# Substitutions in a minibinder against a Rhodospirillaceae thioesterase

The target is a thioesterase from a Rhodospirillaceae bacterium.

Target sequence: MDNVFELYRSVVFPWHCDHIGHMNVRWYAHHFDDAGFHLWTVAGASQKKMHEDGHGLVVGQIKINYISELKSGELLVIRGGYSHVGGKSIRHHLRMYNADTNVLCSTQDTIEVFFDPEKRTSAPMPDYYRDLLTPLVVDFANFKE

Starting binder: SADFGESFNFENEQVIPAVLKLIDDPDPTEEEALALFASLKEKYGLGDEYDVNFQIVFDLLFGN

Co-folded model of the target and the binder:
């Protein structure tokens, strides 16, 4: 069972780049953020439904590792999945590749925590999300391309 | 989406599994959390700069 999904593709345009023609770090973060929303959709979960049901999520941590540059005119692809589903927390791992060379260019690890907006504290993950996401967890620590 | 004041952002990755175990506990106590934070500071030689990050976790669990 392979629970690492293709989530996002983009072109590295000149306005994404610094004066040397390398994609700026803000666009790594931008593309990873958009890929994260697509991860919810491929998992079959809806952030819209979550908010309508009165559940919140807060971001506990985002960590981006920059491994190789992407240059103007190059193509990127982001793949990823869930790395941890706990009683209240979710962790996901995203990997950005040069789509032509398959070189790993960047990773993002994100920790999110279910949150009760009325109490302003962490809250148990509803059974619906735990049951949906737990089977999708991937061990990225030993992941091979 | 980033939320201000809720991001604990531990630079030392070795503490994250223990912190997540605490966060995922269905019935944590303040005493258990404070004991864990002190233990992690000693085990990994963390300075007082981590008190801000631990306070964010504490407030996430118990409220302010």

All structures and binding effects here are predictions from modelled interfaces, not measurements.

## The binder's N-terminal loop and helices

The p.Ser1Pro/p.Glu6Met/p.Glu13Lys candidate is predicted to engage the target far less strongly than the starting design. Binder Met6 keeps the contact with target Val58 and adds Phe115, but binder Lys13 loses the salt bridges to target Lys63 and Arg91. Placing a positive charge beside two others plausibly outweighs the added nonpolar contact.

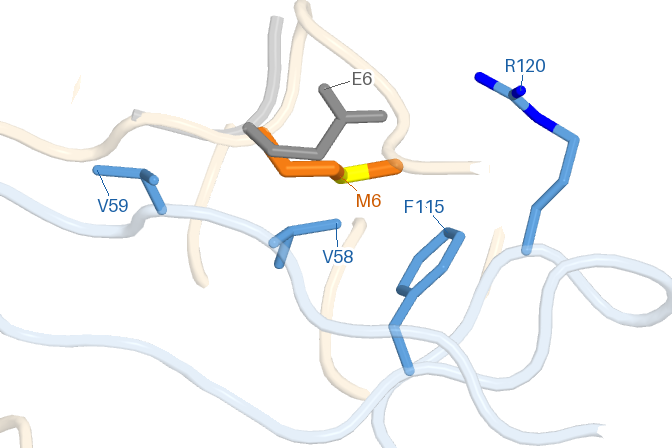
Substitution p.Glu6Met near target Val58, Val59, Phe115 and Arg120, with the old side chain gray, the new one orange and target residues blue. Each close-up shows one of several predicted models, with close polar atoms joined by dashes; the text follows the consensus of the predictions, so the two can differ.

For p.Ile23Met/p.Asp24Leu, the computed result is a large loss in binding, with no reliable pose. In the starting design, binder Ile23 rests on target Val113, while Asp24 hydrogen-bonds to target His84, Ser89 and the backbone of Gly87, Lys88 and Ser89. A leucine side chain can accept none of these bonds.

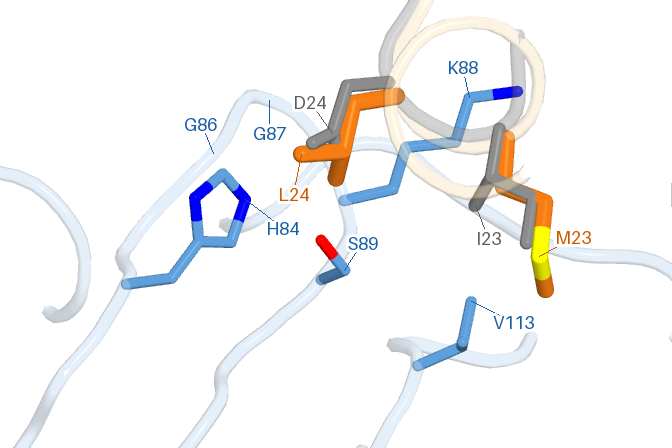
Substitutions p.Asp24Leu and p.Ile23Met laid onto the earlier pose, near target His84, Gly87, Lys88, Ser89 and Val113.

Introducing p.Phe8Tyr/p.Ile16Thr/p.Leu60Val is a major predicted setback, and the binder cannot be placed with confidence. Binder Phe8 and Ile16 originally touch target Ile111, and binder Leu60 covers target Val113, Phe115 and Ser122. Two added hydroxyls and a shorter side chain may together spoil this largely nonpolar fit.

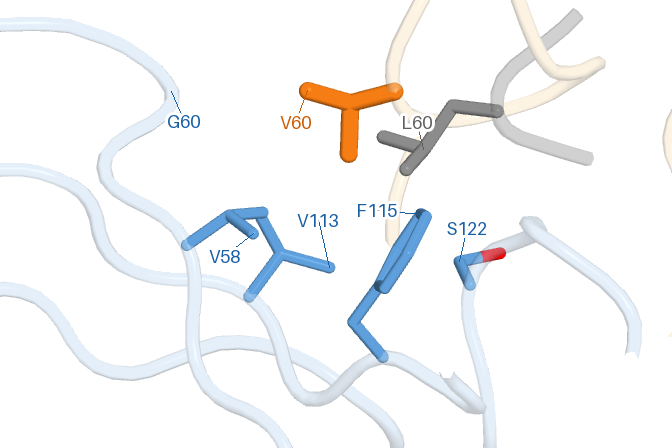
Substitution p.Leu60Val near target Val58, Val113, Phe115 and Ser122.

## The loop along the target's strand

The p.Ser7Thr/p.Gln14Ala/p.Asn53Ser candidate is predicted to be a stronger binder and becomes the current lead. Binder Ser7 hydrogen-bonded to the backbone of target Val59, whereas Thr7, with its extra methyl, nestles against Val59 and Gly60. Binder positions 14 and 53 make no lasting target contact before or after. Backbone bonds appear from binder Phe10 to target Lys63 and from binder Asp25 to target Lys88, while some other contacts lapse. Threonine's fit is a plausible contributor, but it is not isolated.

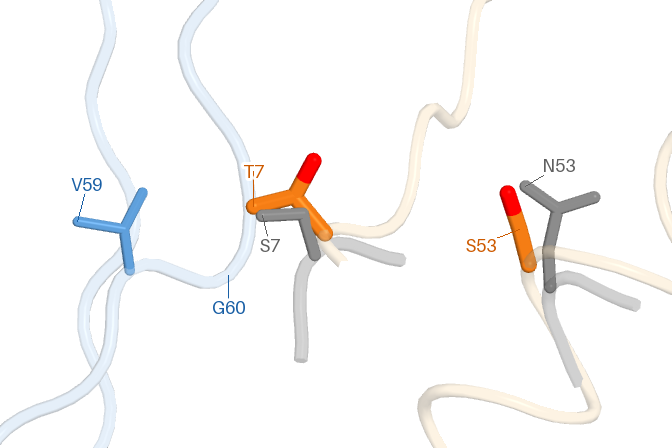
Substitutions p.Ser7Thr and p.Asn53Ser, with target Val59 and Gly60.

The p.Glu6Tyr/p.Phe8Tyr/p.Phe62Lys candidate is expected to engage the target much more weakly than the current lead. Binder Tyr6 gains contacts with target Val58, Phe115 and Arg120, including hydrogen bonds to the last. However, binder Tyr8 loses target Ile111, and binder Thr7 trades its packing for a hydrogen bond. Binder position 62 stays peripheral. The new contacts apparently do not compensate.

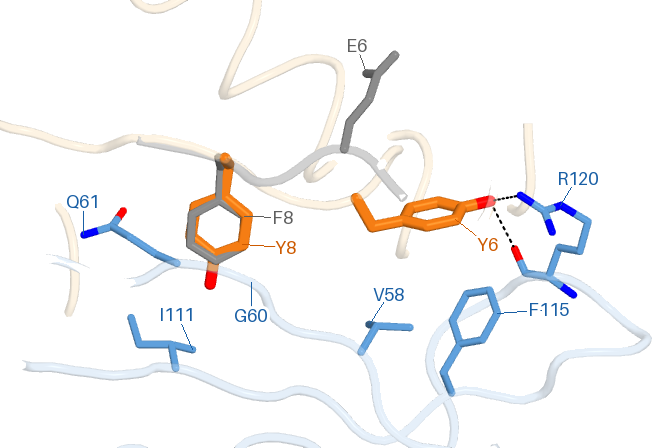
Substitutions p.Phe8Tyr and p.Glu6Tyr near target Val58, Gly60, Gln61, Ile111, Phe115 and Arg120.

Modelled binding for p.Thr7Ala/p.Phe8Asp/p.Glu11Arg shows a steep loss. Binder Ala7 and Asp8 give up their contacts with target Val59, Gly60, Gln61 and Ile111, and Arg11 finds no steady partner. Binder Phe10 also loses its backbone bonds, suggesting that the loop peels away without its nonpolar anchors.

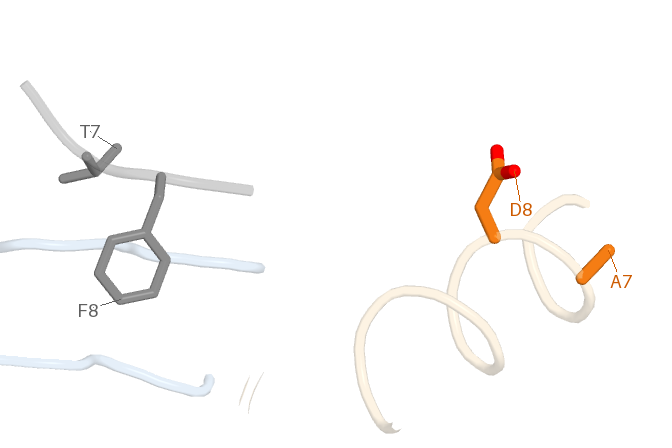
Substitutions p.Phe8Asp and p.Thr7Ala, with the old binder laid onto the new pose and no target residue close enough to draw.

## Helix 1 and its neighbours

Introducing p.Ile23Val/p.Phe62Ala is a predicted setback for binding. Binder Val23 still reaches target Val113, and Ala62, like the phenylalanine, only grazes target Thr121. Binder Leu60 regains a hydrogen bond but stops packing against target Val113 and Ser122, so the smaller side chains may loosen this patch indirectly.

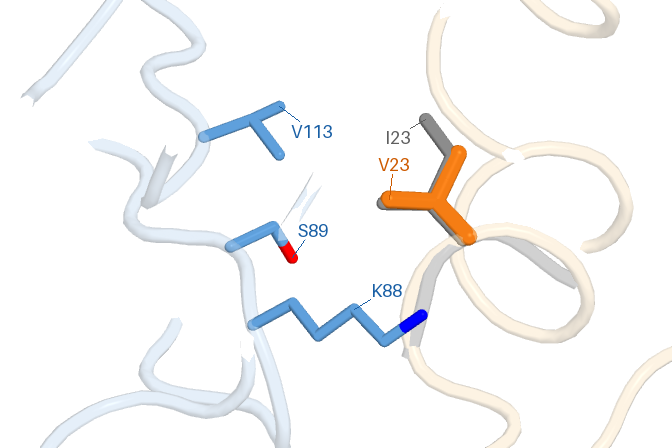
Substitution p.Ile23Val near target Lys88, Ser89 and Val113.

The p.Phe10Asn/p.Ile16Leu candidate is computed to be a far weaker binder than the current lead. Binder Asn10 lacks the backbone bonds to target Gln61 and Lys63, and binder Leu16 keeps target Ile111 but loses Arg91. The salt bridge from binder Glu13 and the packing of Thr7 also disappear, suggesting that these positions help seat their neighbours.

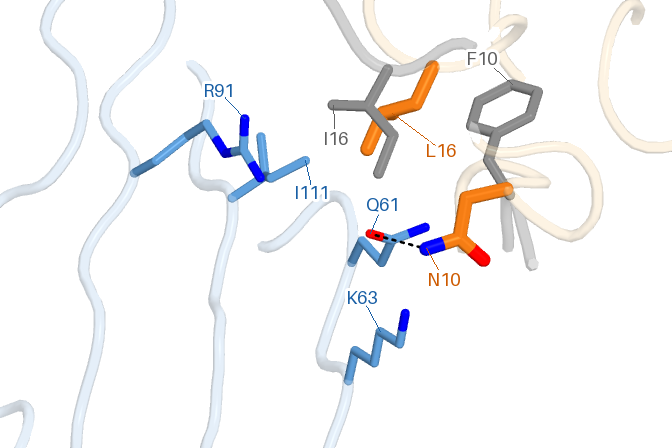
Substitutions p.Ile16Leu and p.Phe10Asn near target Gln61, Lys63, Arg91 and Ile111.

The p.Phe10Trp/p.Ile16Trp/p.Asp24His candidate is predicted to engage the target far less strongly, and no dependable pose emerges. Two bulky indoles may crowd the area around target Gln61, Arg91 and Ile111. Binder His24 also lacks the carboxylate suited to the target's Gly87–Ser89 backbone.

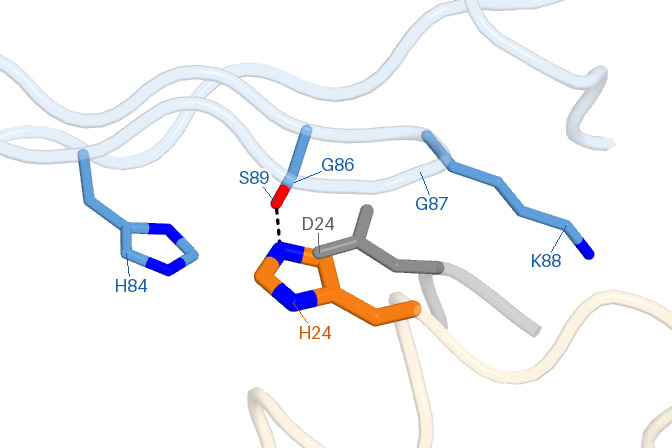
Substitution p.Asp24His near target His84, Gly86, Gly87, Lys88 and Ser89.

For p.Thr7Leu/p.Asp24His/p.Leu60Gln, the modelled result is another large loss, with the pose unresolved. Besides removing that carboxylate, it enlarges the binder residue lying against target Val59 and Gly60, and offers a polar amide to target Val113 and Phe115. Any of the three could be responsible.

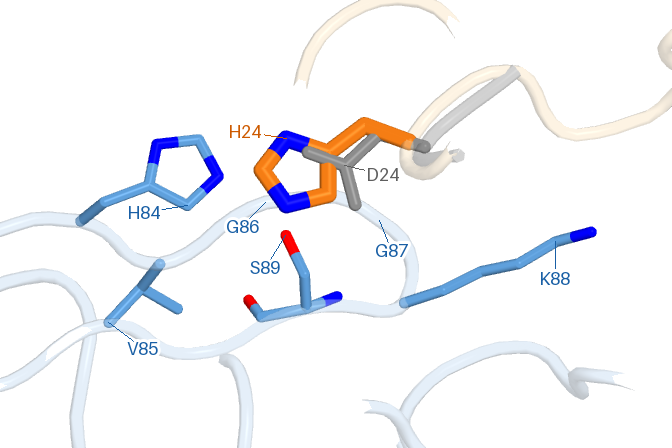
Substitution p.Asp24His laid onto the earlier pose, beside the target segment from His84 to Ser89.

## Around the target's Gly60 and Ile111

Introducing p.Phe8Tyr/p.Glu11His is a severe setback for predicted binding. Binder Tyr8 retains the backbone bond to target Gly60 but again loses Ile111, while binder position 11 still only brushes target Lys63. Binder Thr7 and Phe10 also shed contacts. The ring's new hydroxyl probably suits this nonpolar spot poorly.

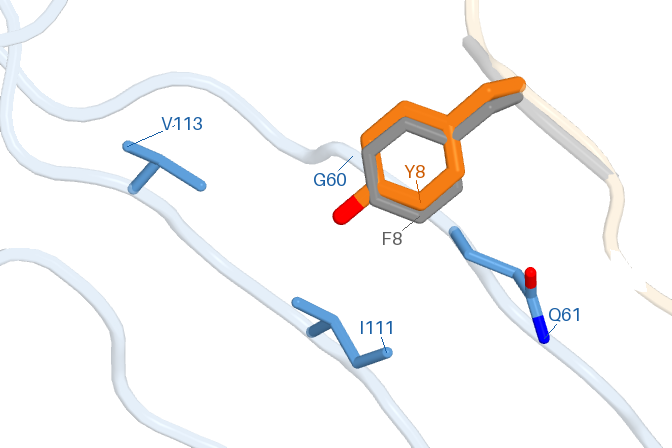
Substitution p.Phe8Tyr near target Gly60, Gln61, Ile111 and Val113.

The p.Thr7Trp/p.Leu20Asn/p.Ile23Glu candidate is expected to be a much weaker binder, and its placement is uncertain. In the current lead, binder Leu20 lies on target His84 and Ile111, and binder Ile23 on target Val113. Polar replacements would be costly to bury there, and binder Trp7 may be too large for its site.

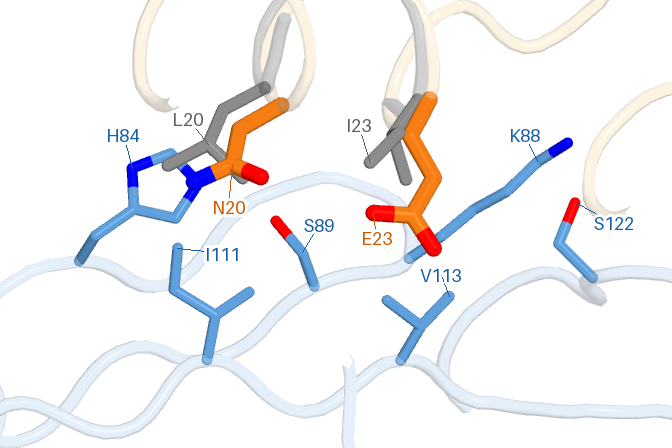
Substitutions p.Ile23Glu and p.Leu20Asn laid onto the earlier pose, near target His84, Ser89, Ile111 and Val113.

The p.Ser1Asp/p.Phe8Leu/p.Asp25Glu candidate engages the target far less strongly in the predictions. Binder Asp1 stays free, and Glu25 preserves the backbone bond to target Lys88. Binder Leu8 still touches target Gly60 but loses the backbone bond to it, along with the Gln61 and Ile111 contacts. Leucine seems too short to replace the ring.

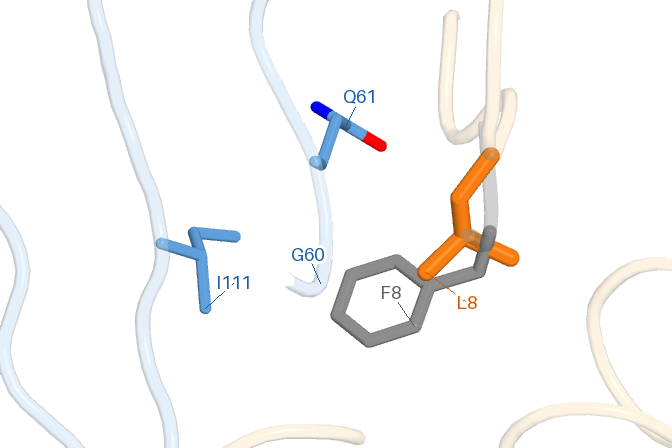
Substitution p.Phe8Leu near target Gly60, Gln61 and Ile111.

## The face bearing the target's Gln61 and Arg91

For p.Pro17Asn/p.Tyr50Glu, the computed result is a gain in binding, and this candidate becomes the current lead. Binder Asn17 comes just within reach of target Arg91, which proline did not steadily contact, and position 50 remains off the interface. The contacts do not explain the gain. Removing a proline could relax the binder's helix 1, but neither substitution is tested alone.

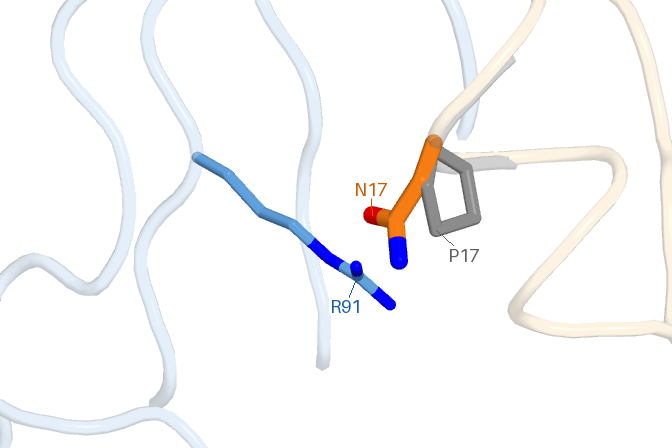
Substitution p.Pro17Asn near target Arg91.

Introduced into this new lead, p.Phe8Leu/p.Phe62Ile is a predicted setback. Binder Leu8 here keeps the backbone bond to target Gly60 and the Gln61 contact, yet again misses Ile111. Binder Thr7 loses target Val59, and binder Ile62 remains marginal. Backbone pairing alone seems insufficient.

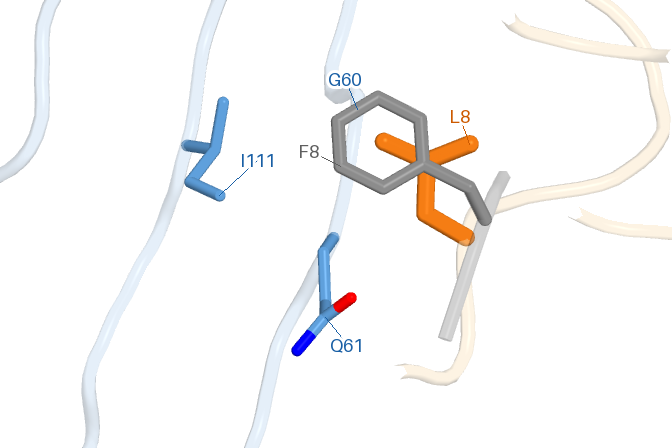
Substitution p.Phe8Leu beside target Gly60, Gln61 and Ile111.

The p.Glu13Asp/p.Leu61Lys candidate is modelled as a far weaker binder, with a shifted pose. Binder Asp13 keeps the negative charge but loses the salt bridge to target Arg91, perhaps for lack of reach. Binder Lys61 loses leucine's faint contacts with target Lys88, Thr121 and Ser122, and may be repelled by that lysine.

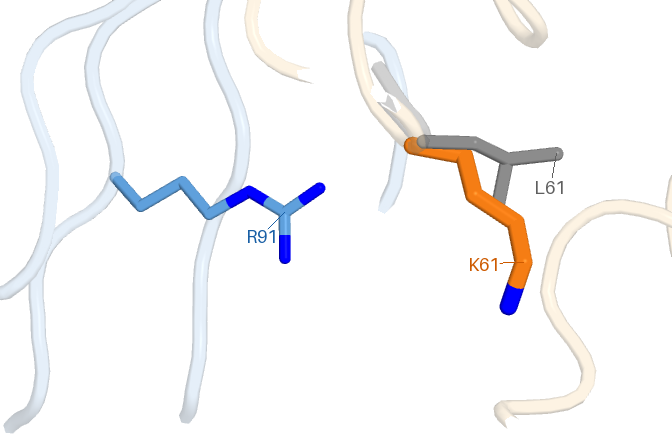
Substitution p.Leu61Lys, with the old binder laid onto the new pose and target Arg91 drawn.

The p.Phe8Leu/p.Phe10Met candidate is predicted to engage the target less strongly than the current lead. Binder Leu8 retains only its packing with target Gly60, and binder Met10 loses the backbone bond to target Gln61. The two rings may help hold the loop in register with the target's strand.

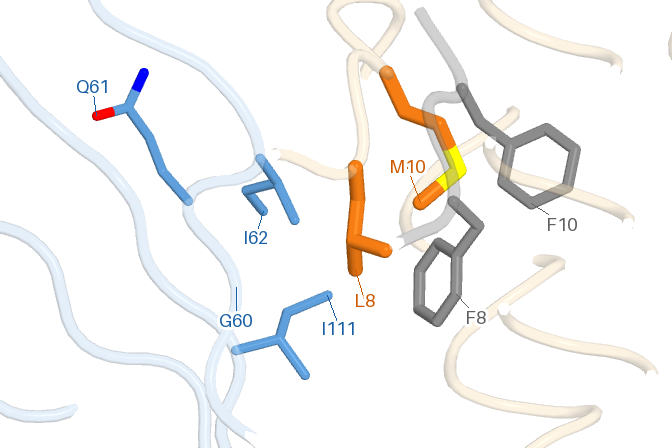
Substitutions p.Phe8Leu and p.Phe10Met near target Gly60, Gln61, Ile62 and Ile111.

Computed binding for p.Glu11Leu/p.Leu20Glu shows a large loss. Binder Leu11 stays at the edge, near target Lys63. Binder Glu20 gains a hydrogen bond to target Ser89 and a salt bridge with Arg91, and other contacts form nearby. Yet it gives up leucine's packing on target His84 and Ile111, and binder Phe8 loses Ile111 too. Covering this surface appears to matter more than adding polar bonds.

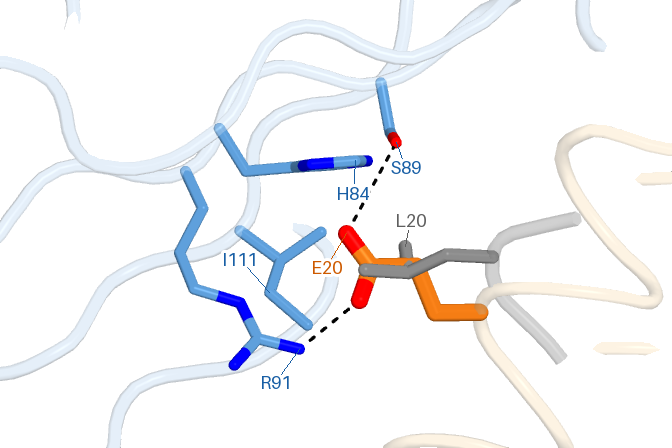
Substitution p.Leu20Glu near target His84, Ser89, Arg91 and Ile111.

Introducing p.Phe10Trp/p.Glu13Leu is a major setback for modelled binding. Binder Trp10 preserves the backbone bond to target Gln61, but binder Leu13 cannot form the salt bridge with target Arg91. That missing charge pair is a likely cause, although binder Thr7 also slips off target Val59.

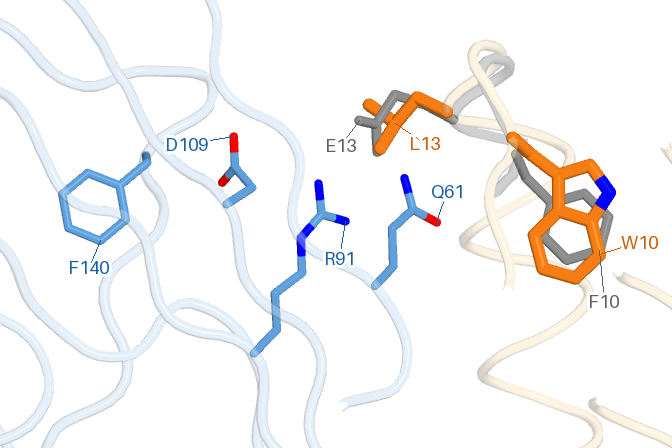
Substitutions p.Phe10Trp and p.Glu13Leu near target Gln61, Arg91, Asp109 and Phe140.

## The whole interface

The best design carries p.Ser7Thr/p.Gln14Ala/p.Pro17Asn/p.Tyr50Glu/p.Asn53Ser. It is predicted to bind far better than the starting design, with a confidently modelled interface.

Final binder: SADFGETFNFENEAVINAVLKLIDDPDPTEEEALALFASLKEKYGLGDEEDVSFQIVFDLLFGN

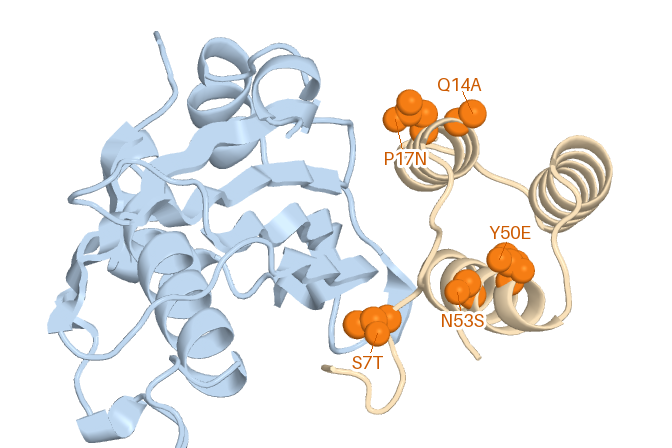
The final complex, with the target pale blue, the binder pale orange and side chains that differ from the start as orange spheres.

The predictions favor a binder loop lying along target Val59–Gln61, with a compact threonine at position 7, a phenylalanine at 8 that reaches target Ile111, and another at 10. They favor aliphatic binder side chains on the adjoining surface: Leu20 against target His84 and Ile111, Ile23 against target Val113, and Leu60 against target Val113, Phe115 and Ser122. Two binder carboxylates complete the fit, Glu13 pairing with target Arg91 and Asp24 bonding to target His84 and the Gly87–Ser89 segment.

Because substitutions always come in groups, these preferences are inferences. The predictions argue against removing or shortening those acids, replacing binder Phe8 with tyrosine, leucine or aspartate, adding tryptophans at the interface, and trading nonpolar packing for polar contacts.